The target is a DUF6984 family protein from Aureibaculum, and the sequence used here may be just one domain of it. Its binding site spans a set of β-strands and nearby loops, including the C-terminal tail.

Target sequence: MKPIRDLTKEEIELTTYLLSLIPEFDVEIPKKAWTMDDEEMGSISFDLEGKAEFGEVLIQAEYEDTDGVTVLITLTEDKGGNLFELDFWKTDFTKLIEYPKPEKINQENDNN

The binder is a nanobody, numbered sequentially along its chain rather than by an antibody scheme.

Starting nanobody: EVQLVESGGGLVQAGGSLRLSCVASGIDLEYSRNAWYRQPPGNERDWVATIMANFTIYADSVKGRFTVSRDNAKNTLYLQMNSLEPEDTATYYCWDHSGNIWGQGTLVTVSS

Computed backbone of the complex, before any changes:
Amino acid sequence: MKPIRDLTKEEIELTTYLLSLIPEFDVEIPKKAWTMDDEEMGSISFDLEGKAEFGEVLIQAEYEDTDGVTVLITLTEDKGGNLFELDFWKTDFTKLIEYPKPEKINQENDNN
Amino acid sequence: EVQLVESGGGLVQAGGSLRLSCVASGIDLEYSRNAWYRQPPGNERDWVATIMANFTIYADSVKGRFTVSRDNAKNTLYLQMNSLEPEDTATYYCWDHSGNIWGQGTLVTVSS
């Protein structure tokens, strides 16, 4: 079984902010998640039983970590419309130095 | 099994253009999170661009000059490189986030 835990204050704050960027998306943030094995990049999964299937990307955002490296943040939903993952991808594959506050987040997309 | 095969590299004059291809098998690129990375001779592998669903994000060094795209029917990613500079000389790799799968790379040499 995955080591299920409560979300941190920082994870709740970030997830709440990201969901606020999606008009008319009305999903409650789960109370629990597990930390994914991603080299300490901080990704979490809301799929507590490991039975959900990826559905769709809800939001893509980015921030610059304190070492100047870009970190990509992806919030996804499963096929049932529930939150699936909050994924962090630091582009040089090193661990996160600073977990992002909402004010550091940019939602850049060259197709916007 | 997932495989990524890059092609389209070669020698090009500064100011020129080149299009790289990455053909995927074993995954459906339409629902994948993918990137282009490059490794200049004697240097570390650097992030170039990311594509997922209908989102694209570029490293500052290539923004405005490079364009990543996907052809779902051919299950192929492309990297269109314009206004090439000698500093763009590198082996270019296609990468899949979920499987952590790299292609073998394709060499781009930009002569001054």
């Amino acid at each position: 079984m995955k080591p299920i835990r409560d979300l941190t204050k920082e994870e709740i704050e970030l997830t709440t902010y990201l969901l606020s960027l999606i008009p008319e998306f009305d999903v409650e943030i789960p109370k629990k998640a597990w930390t994914m094995d991603d080299e300490e990049m901080g990704s979490i999964s809301f799929d507590l039983e490991g039975k959900a299937e990826f559905g769709e990307v809800l939001i893509q955002a980015e921030y610059e970590d304190t070492d100047g490296v870009t970190v990509l943040i992806t919030l996804t939903e499963d096929k049932g419309g529930n939150l699936f993952e909050l994924d962090f991808w630091k582009t040089d594959f090193t661990k996160l130095i600073e977990y992002p506050k909402p004010e550091k987040i940019n939602q850049e997309n060259d197709n916007n | 099994e997932v495989q990524l095969v890059e092609s389209g590299g070669g020698l090009v004059q500064a100011g020129g253009s080149l299009r790289l291809s990455c053909v995927a098998s074993g995954i459906d690129l339409e629902y994948s999170r993918n990137a282009w990375y490059r490794q200049p001779p004697g240097n570390e592998r650097d992030w170039v661009a990311t594509i997922m669903a209908n989102f694209t994000i570029y490293a500052d060094s290539v923004k405005g000059r490079f364009t990543v795209s996907r052809d779902n029917a051919k299950n192929t990613l492309y990297l269109q490189m314009n206004s090439l500079e000698p500093e763009d000389t590198a082996t270019y790799y296609c990468w899949d986030h979920s499987g952590n799968i790299w292609g073998q790379g394709t060499l781009v040499t930009v002569s001054s």

All structures and effects on binding are computed, and none has been measured. Each design modifies the parent, the best sequence up to that point.

## Design 1

R33L/N34S/M52R/H97R, when placed in the starting nanobody, favorably shifts predicted binding. In CDR1, R33 gives up salt bridges to target E85 and D87, and the leucine lies against target L72 and W89. The arginines at 52 in CDR2 and 97 in CDR3 now pair with target D87. R52 keeps methionine's contact with target T74, while R97 keeps histidine's contact with target W89 and adds a hydrogen bond to the target F88 backbone. S34 makes no lasting contact.

The set plausibly works by putting a hydrocarbon beside the hydrophobic patch and positive charge beside the aspartate, though no substitution is isolated. This design becomes the parent.

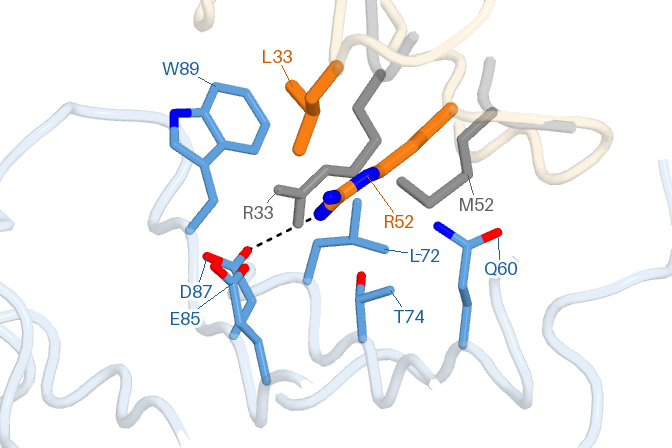
M52R and R33L near target L72, T74, D87 and W89, with old side chains gray, new ones orange and target residues blue. These views use one predicted model apiece and draw its polar contacts as dashes; some don't hold up in repeat predictions, and the text doesn't count them.

## Design 2

In this binder, L33P/N54R/F55Y/R97N sharply reduces predicted binding. The variant cannot be placed reliably on the target, so its contacts are unknown. In the parent, L33 and R97 both touch target W89, R97 pairs with target D87, and F55 in CDR2 rests on target Q60. Disturbing these together may be the cause. The parent stays.

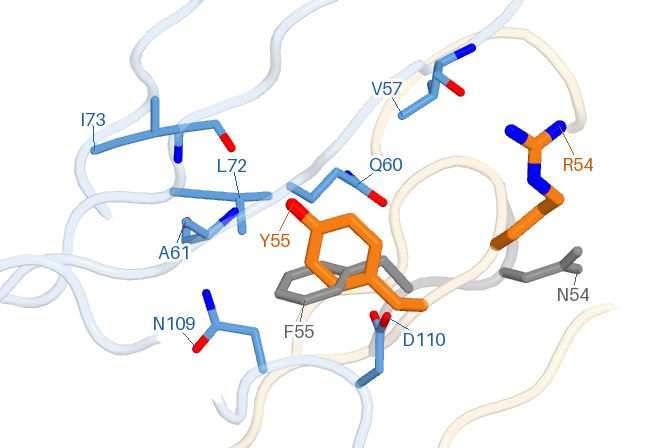
F55Y and N54R laid onto the parent's pose, near target V57, Q60, L72 and N109.

## Design 3

Should L33P/F55Y/R97N/N100D be adopted, the target is expected to be held far more weakly. The nanobody settles in a different position. P33 touches target W89 but no longer L72, and N97 trades the salt bridge to target D87 for contact with target F93. Y55 moves from target Q60 to V57, T74 and D87, hydrogen bonding to the last, and D100 stays clear of the target. That neutral hydrogen bond probably does not make up for the lost charge pair and packing. The set is dropped.

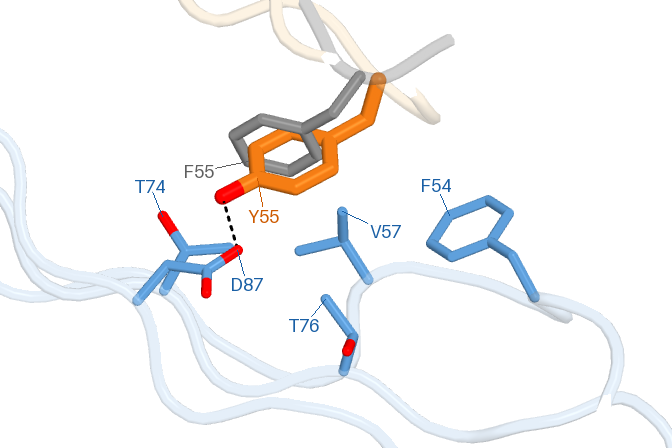
F55Y near target V57, T74 and D87, with the parent laid onto the new pose.

## Design 4

Predicted consequence of E30S/Y31D/S32T/N54D: strengthened binding. In CDR1, positions 30 and 32 remain out of contact, and D31 touches target F54 as the tyrosine did. In CDR2, D54 gains a backbone hydrogen bond to target N109. Nearby, R52 adds a backbone hydrogen bond with target Q60, and F55 extends its contacts to target A61 and Q107.

The gain may come from better seating of CDR2 rather than from any new side-chain bond. All four substitutions are carried forward in the new parent.

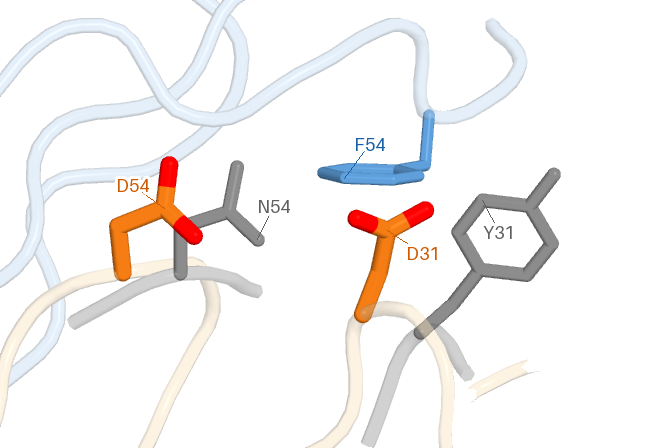
Y31D and N54D, shown with target F54.

## Design 5

R52W/T56G/I57V/Y58I, when placed in the parent, leaves predicted binding about where it was. These all lie in CDR2. W52 loses arginine's salt bridge but spreads over target F54, V57, T74, T76 and D87, so broad packing may compensate for the missing charge. G56 and I58 preserve the backbone hydrogen bonds to target N109 and D110, which need no particular side chain. The binder's V57 still touches target E62 and L72. The parent is retained.

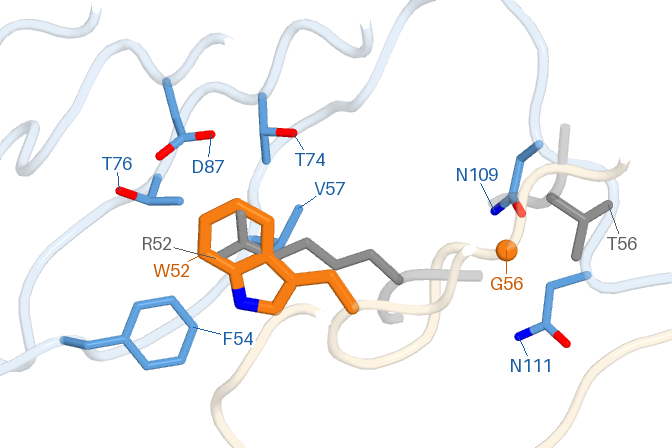
R52W and T56G with target F54, V57, T74, T76, D87 and N109.

## Design 6

In this binder, R52F reduces predicted binding. Phenylalanine touches target V57 and T74 but loses the salt bridge to target D87 and the backbone hydrogen bond with target Q60. L33 and F55 also lose contact with target L72. The ring seems to give up arginine's polar interactions without covering as much surface as tryptophan does. R52 is kept.

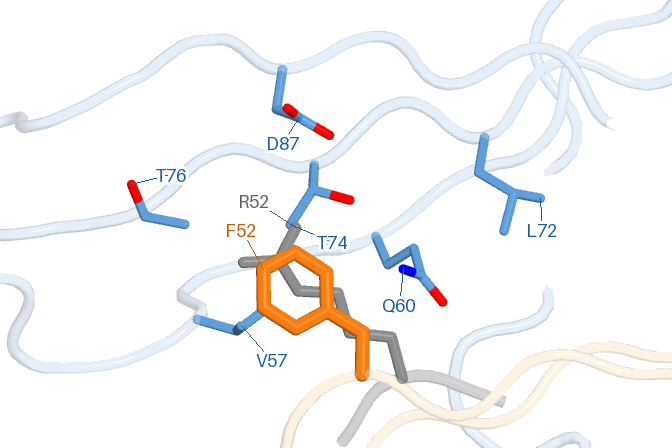
R52F near target V57, Q60, T74 and D87.

## Design 7

Should F55L be adopted, the target is predicted to be held far more weakly. F55 nestles among target Q60, A61 and L72 and tail residues Q107, E108 and N109, whereas leucine reaches only Q60. Backbone hydrogen bonds from R52 to target Q60 and from T56 to target N109 disappear too.

Hydrophobicity alone is evidently not enough here. The broad, flat ring probably fills the space between strands and tail and steadies the surrounding loop. F55 stays.

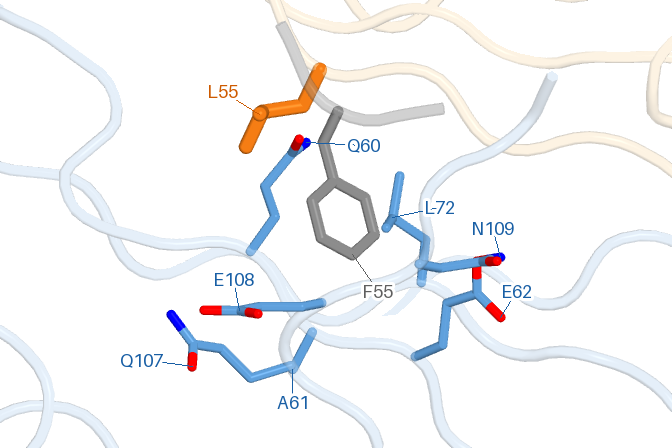
F55L amid target Q60, A61, L72, Q107, E108 and N109.

## Design 8

Predicted consequence of T56S/Y58L/W95F/R97K: greatly weakened binding. The CDR3 substitutions keep their partners, with F95 against target W89 and F93, and K97 against target D87 and W89. In CDR2, however, S56 and L58 lose the backbone hydrogen bonds to target N109 and D110. Instead, S56 hydrogen bonds to target N111 and L58 grazes it. R52 also loses its salt bridge to target D87. A loosened hold on the tail is a plausible cause, though the smaller CDR3 side chains may contribute. The parent stands.

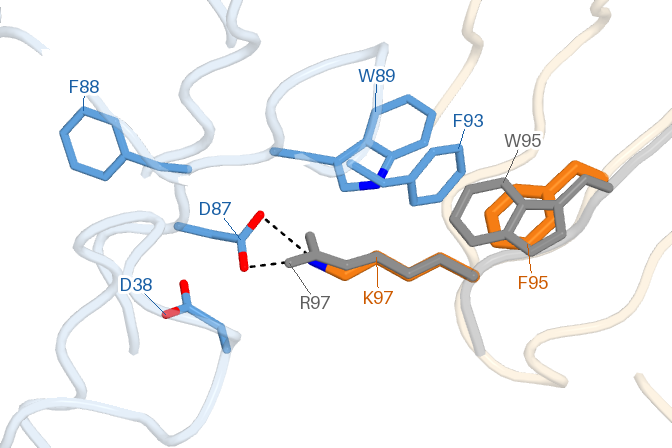
R97K and W95F near target D87, W89 and F93.

## Design 9

L33N/R52M/D54G/N100K, when placed in the parent, unfavorably shifts predicted binding. N33 exchanges contact with target L72 for hydrogen bonds to target Q60 and T74. M52 lies against target Q60 and L72 but cannot pair with target D87. G54 keeps the backbone bond to target N109, and K100 in CDR3 gains a salt bridge to target D38. These new polar contacts apparently do not offset the losses, which include F55's contacts with target A61 and L72. The set is not kept.

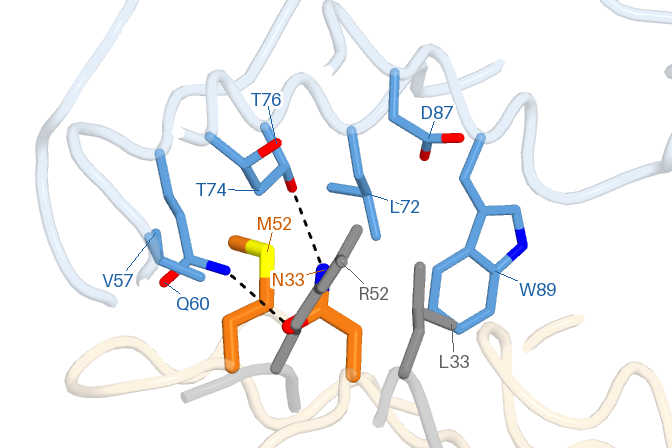
R52M and L33N near target Q60, L72, T74, D87 and W89.

## Design 10

In this binder, L33S/R52F/A53G/R97I greatly reduces predicted binding. The nanobody is repositioned, and both arginine salt bridges to target D87 are gone. F52 touches target F54, V57 and T74, while I97 finds no stable partner. The smaller S33 and G53 lose target L72 and V57, respectively. R52F is already unfavorable alone, and the other losses probably compound it. The parent is unchanged.

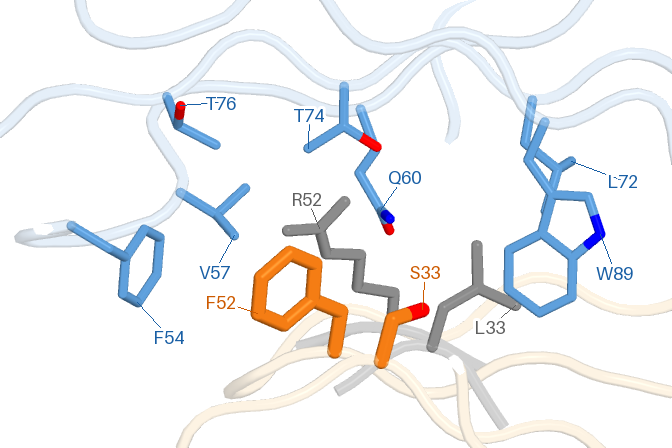
R52F and L33S near target F54, V57, L72, T74 and W89.

## Design 11

Should L33Y/F55Y/I57V/Y58W be adopted, the target is expected to be held much more weakly. Y33 keeps leucine's partners and adds a hydrogen bond to target T74. Y55 hydrogen bonds to target E62 and the E108 backbone but loses target L72 and N109. The binder's V57 keeps isoleucine's contacts. W58 leaves target D110 and only brushes E108, and T56 loses its backbone bond to target N109. The bulkier rings may disturb the fit against the tail more than their new hydrogen bonds repay. The set is dropped.

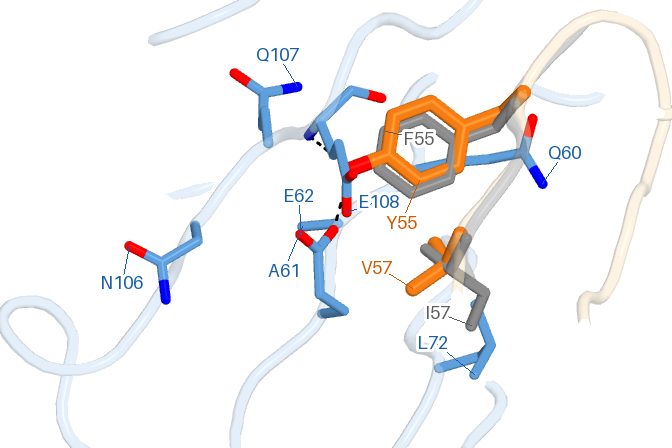
F55Y and I57V near target Q60, A61, E62, L72 and E108.

## Design 12

Predicted consequence of D31Y/A35F/T56Y/R97I: greatly weakened binding. No dependable model of the complex emerges, so contacts cannot explain the result. Chemically, isoleucine cannot replace R97's salt bridge to target D87. Large rings might also crowd position 35, beside target W89, or position 56, whose backbone binds the tail. The parent stays.

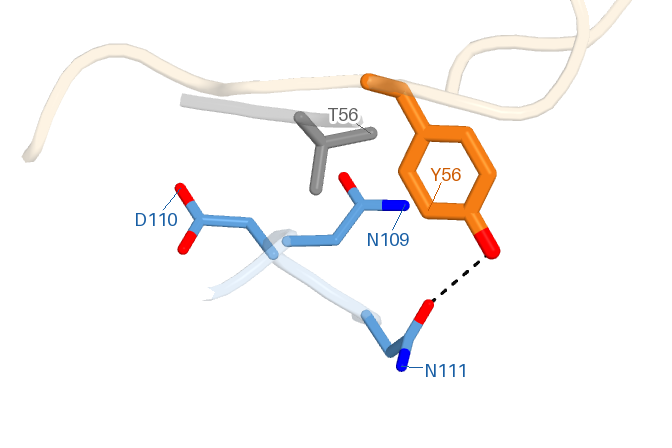
T56Y with target N109, D110 and N111.

## Design 13

Y58V, when placed in the parent, unfavorably shifts predicted binding. Tyrosine lies against target D110 and makes a backbone hydrogen bond to it, while valine holds no lasting contact. Valine may be too short to keep the tail alongside CDR2. Branching alone is an unlikely explanation, since isoleucine retains both interactions in design 5. The substitution is not kept.

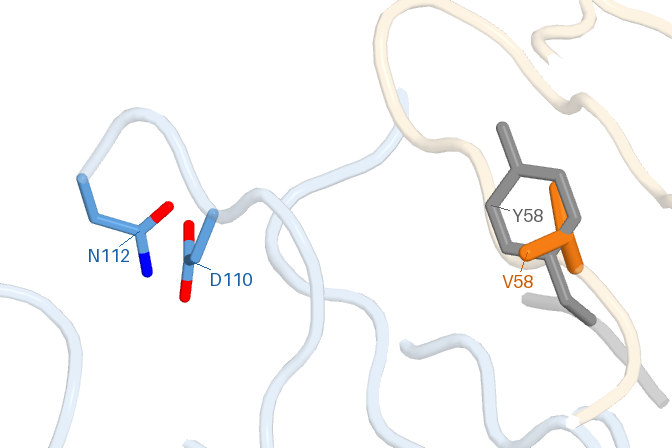
Y58V near target D110 and N112.

## Design 14

In this binder, D31Y/L33P/R52M/F55R sharply reduces predicted binding. R55 forms a salt bridge to target E62 but abandons the ring's contacts with strands and tail. M52 loses the pairing with target D87, P33 loses target L72, and Y31 leaves target F54 to graze V57. Given the F55L result, losing the ring is a likely contributor, and the new charge pair does not rescue the set. The parent stands.

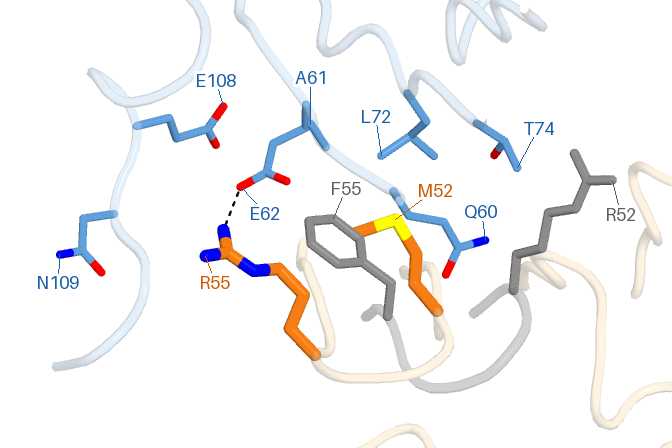
F55R and R52M near target Q60, E62, L72, T74 and E108.

## Design 15

Should Y58K be adopted, the target is predicted to be held more tightly. Lysine still lies along target D110, and its side chain hydrogen bonds to that residue's backbone. T56 also gains a hydrogen bond to the target N111 backbone. A long, flexible side chain with a hydrogen-bond donor at its tip seems to suit the tail. Its positive charge may help near these acidic residues, although no salt bridge is modelled. This design becomes the parent.

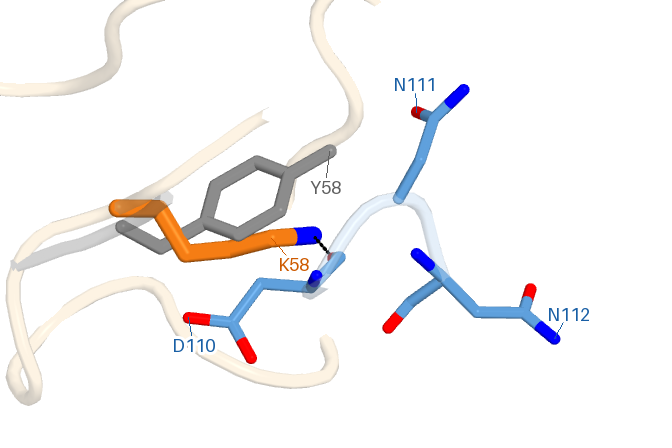
Y58K with target D110, N111 and N112.

## Design 16

Predicted consequence of R52Y/D54E/I57L/W95L: much weaker binding. Y52 touches target F54, V57 and T74 but loses the bonds to target D87 and Q60, much as phenylalanine does. E54 loses the backbone bond to target N109. L57 adds contacts with target Q60 and N109, while F55 loses target A61 and L72. L95 still meets target W89 and F93, with a smaller side chain. Poorer CDR2 seating and reduced aromatic packing could both matter. The set is dropped.

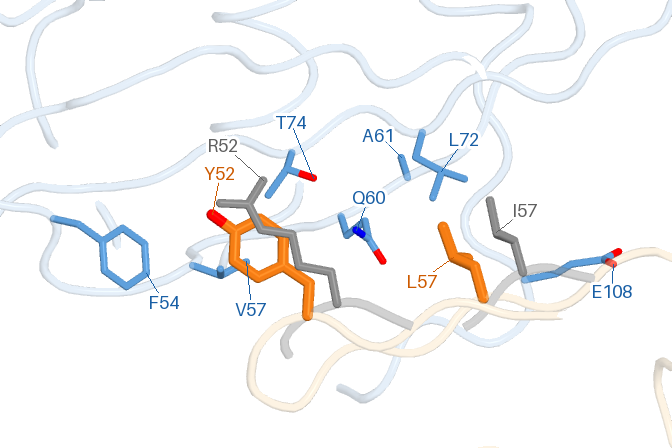
R52Y and I57L near target F54, V57, Q60, L72 and T74.

## Design 17

D31Y/F55N/T56S/R97K, when placed in the parent, shifts predicted binding very unfavorably. N55 only skims target Q60, E108 and N109. S56 loses threonine's hydrogen bonds to target N109, D110 and N111, and D54 also lets go of target N109. K97 keeps the salt bridge to target D87 but loses target W89, while Y31 still touches target F54. The loss probably centers on CDR2's hold on the tail. The parent is retained.

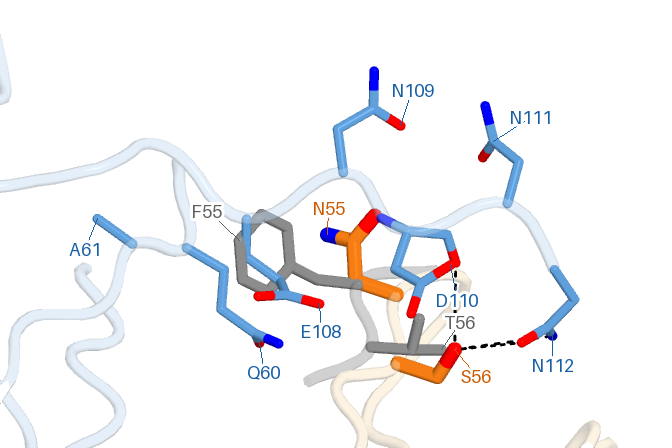
F55N and T56S near target Q60, E108, N109, D110 and N111.

## Final sequence

The best overall is design 15, which carries E30S/Y31D/S32T/R33L/N34S/M52R/N54D/Y58K/H97R. It is predicted to bind far better than the starting nanobody, with a confidently modelled interface.

Final nanobody: EVQLVESGGGLVQAGGSLRLSCVASGIDLSDTLSAWYRQPPGNERDWVATIRADFTIKADSVKGRFTVSRDNAKNTLYLQMNSLEPEDTATYYCWDRSGNIWGQGTLVTVSS

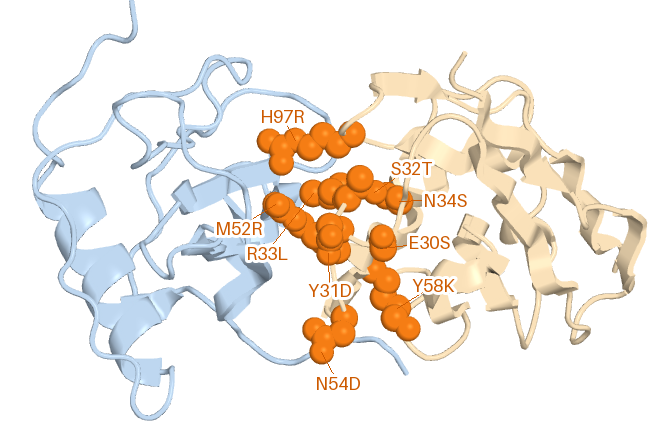
The final complex, with the target pale blue, the binder pale orange and side chains that differ from the start as orange spheres.

## What the target wants

The predictions favor a binder that covers the hydrophobic patch, pairs with target D87 and holds the C-terminal tail. L33 and I57 cover target L72, while L33, Y37, W95 and W102 meet the aromatic pair of target W89 and F93. R52 and R97 supply positive charge to target D87. Tryptophan at 52 is tolerated in one combination, but phenylalanine alone is unfavorable.

In CDR2, the predictions favor phenylalanine at 55, between strands and tail, and lysine over tyrosine over valine at 58. D54 and T56 hold the tail largely through backbone hydrogen bonds.

They argue against shrinking F55, shortening position 58 to valine, or trading established packing for new polar contacts. Every design that replaces L33, W95 or R97 also fares worse, but each includes other substitutions, so the case for those residues is less direct.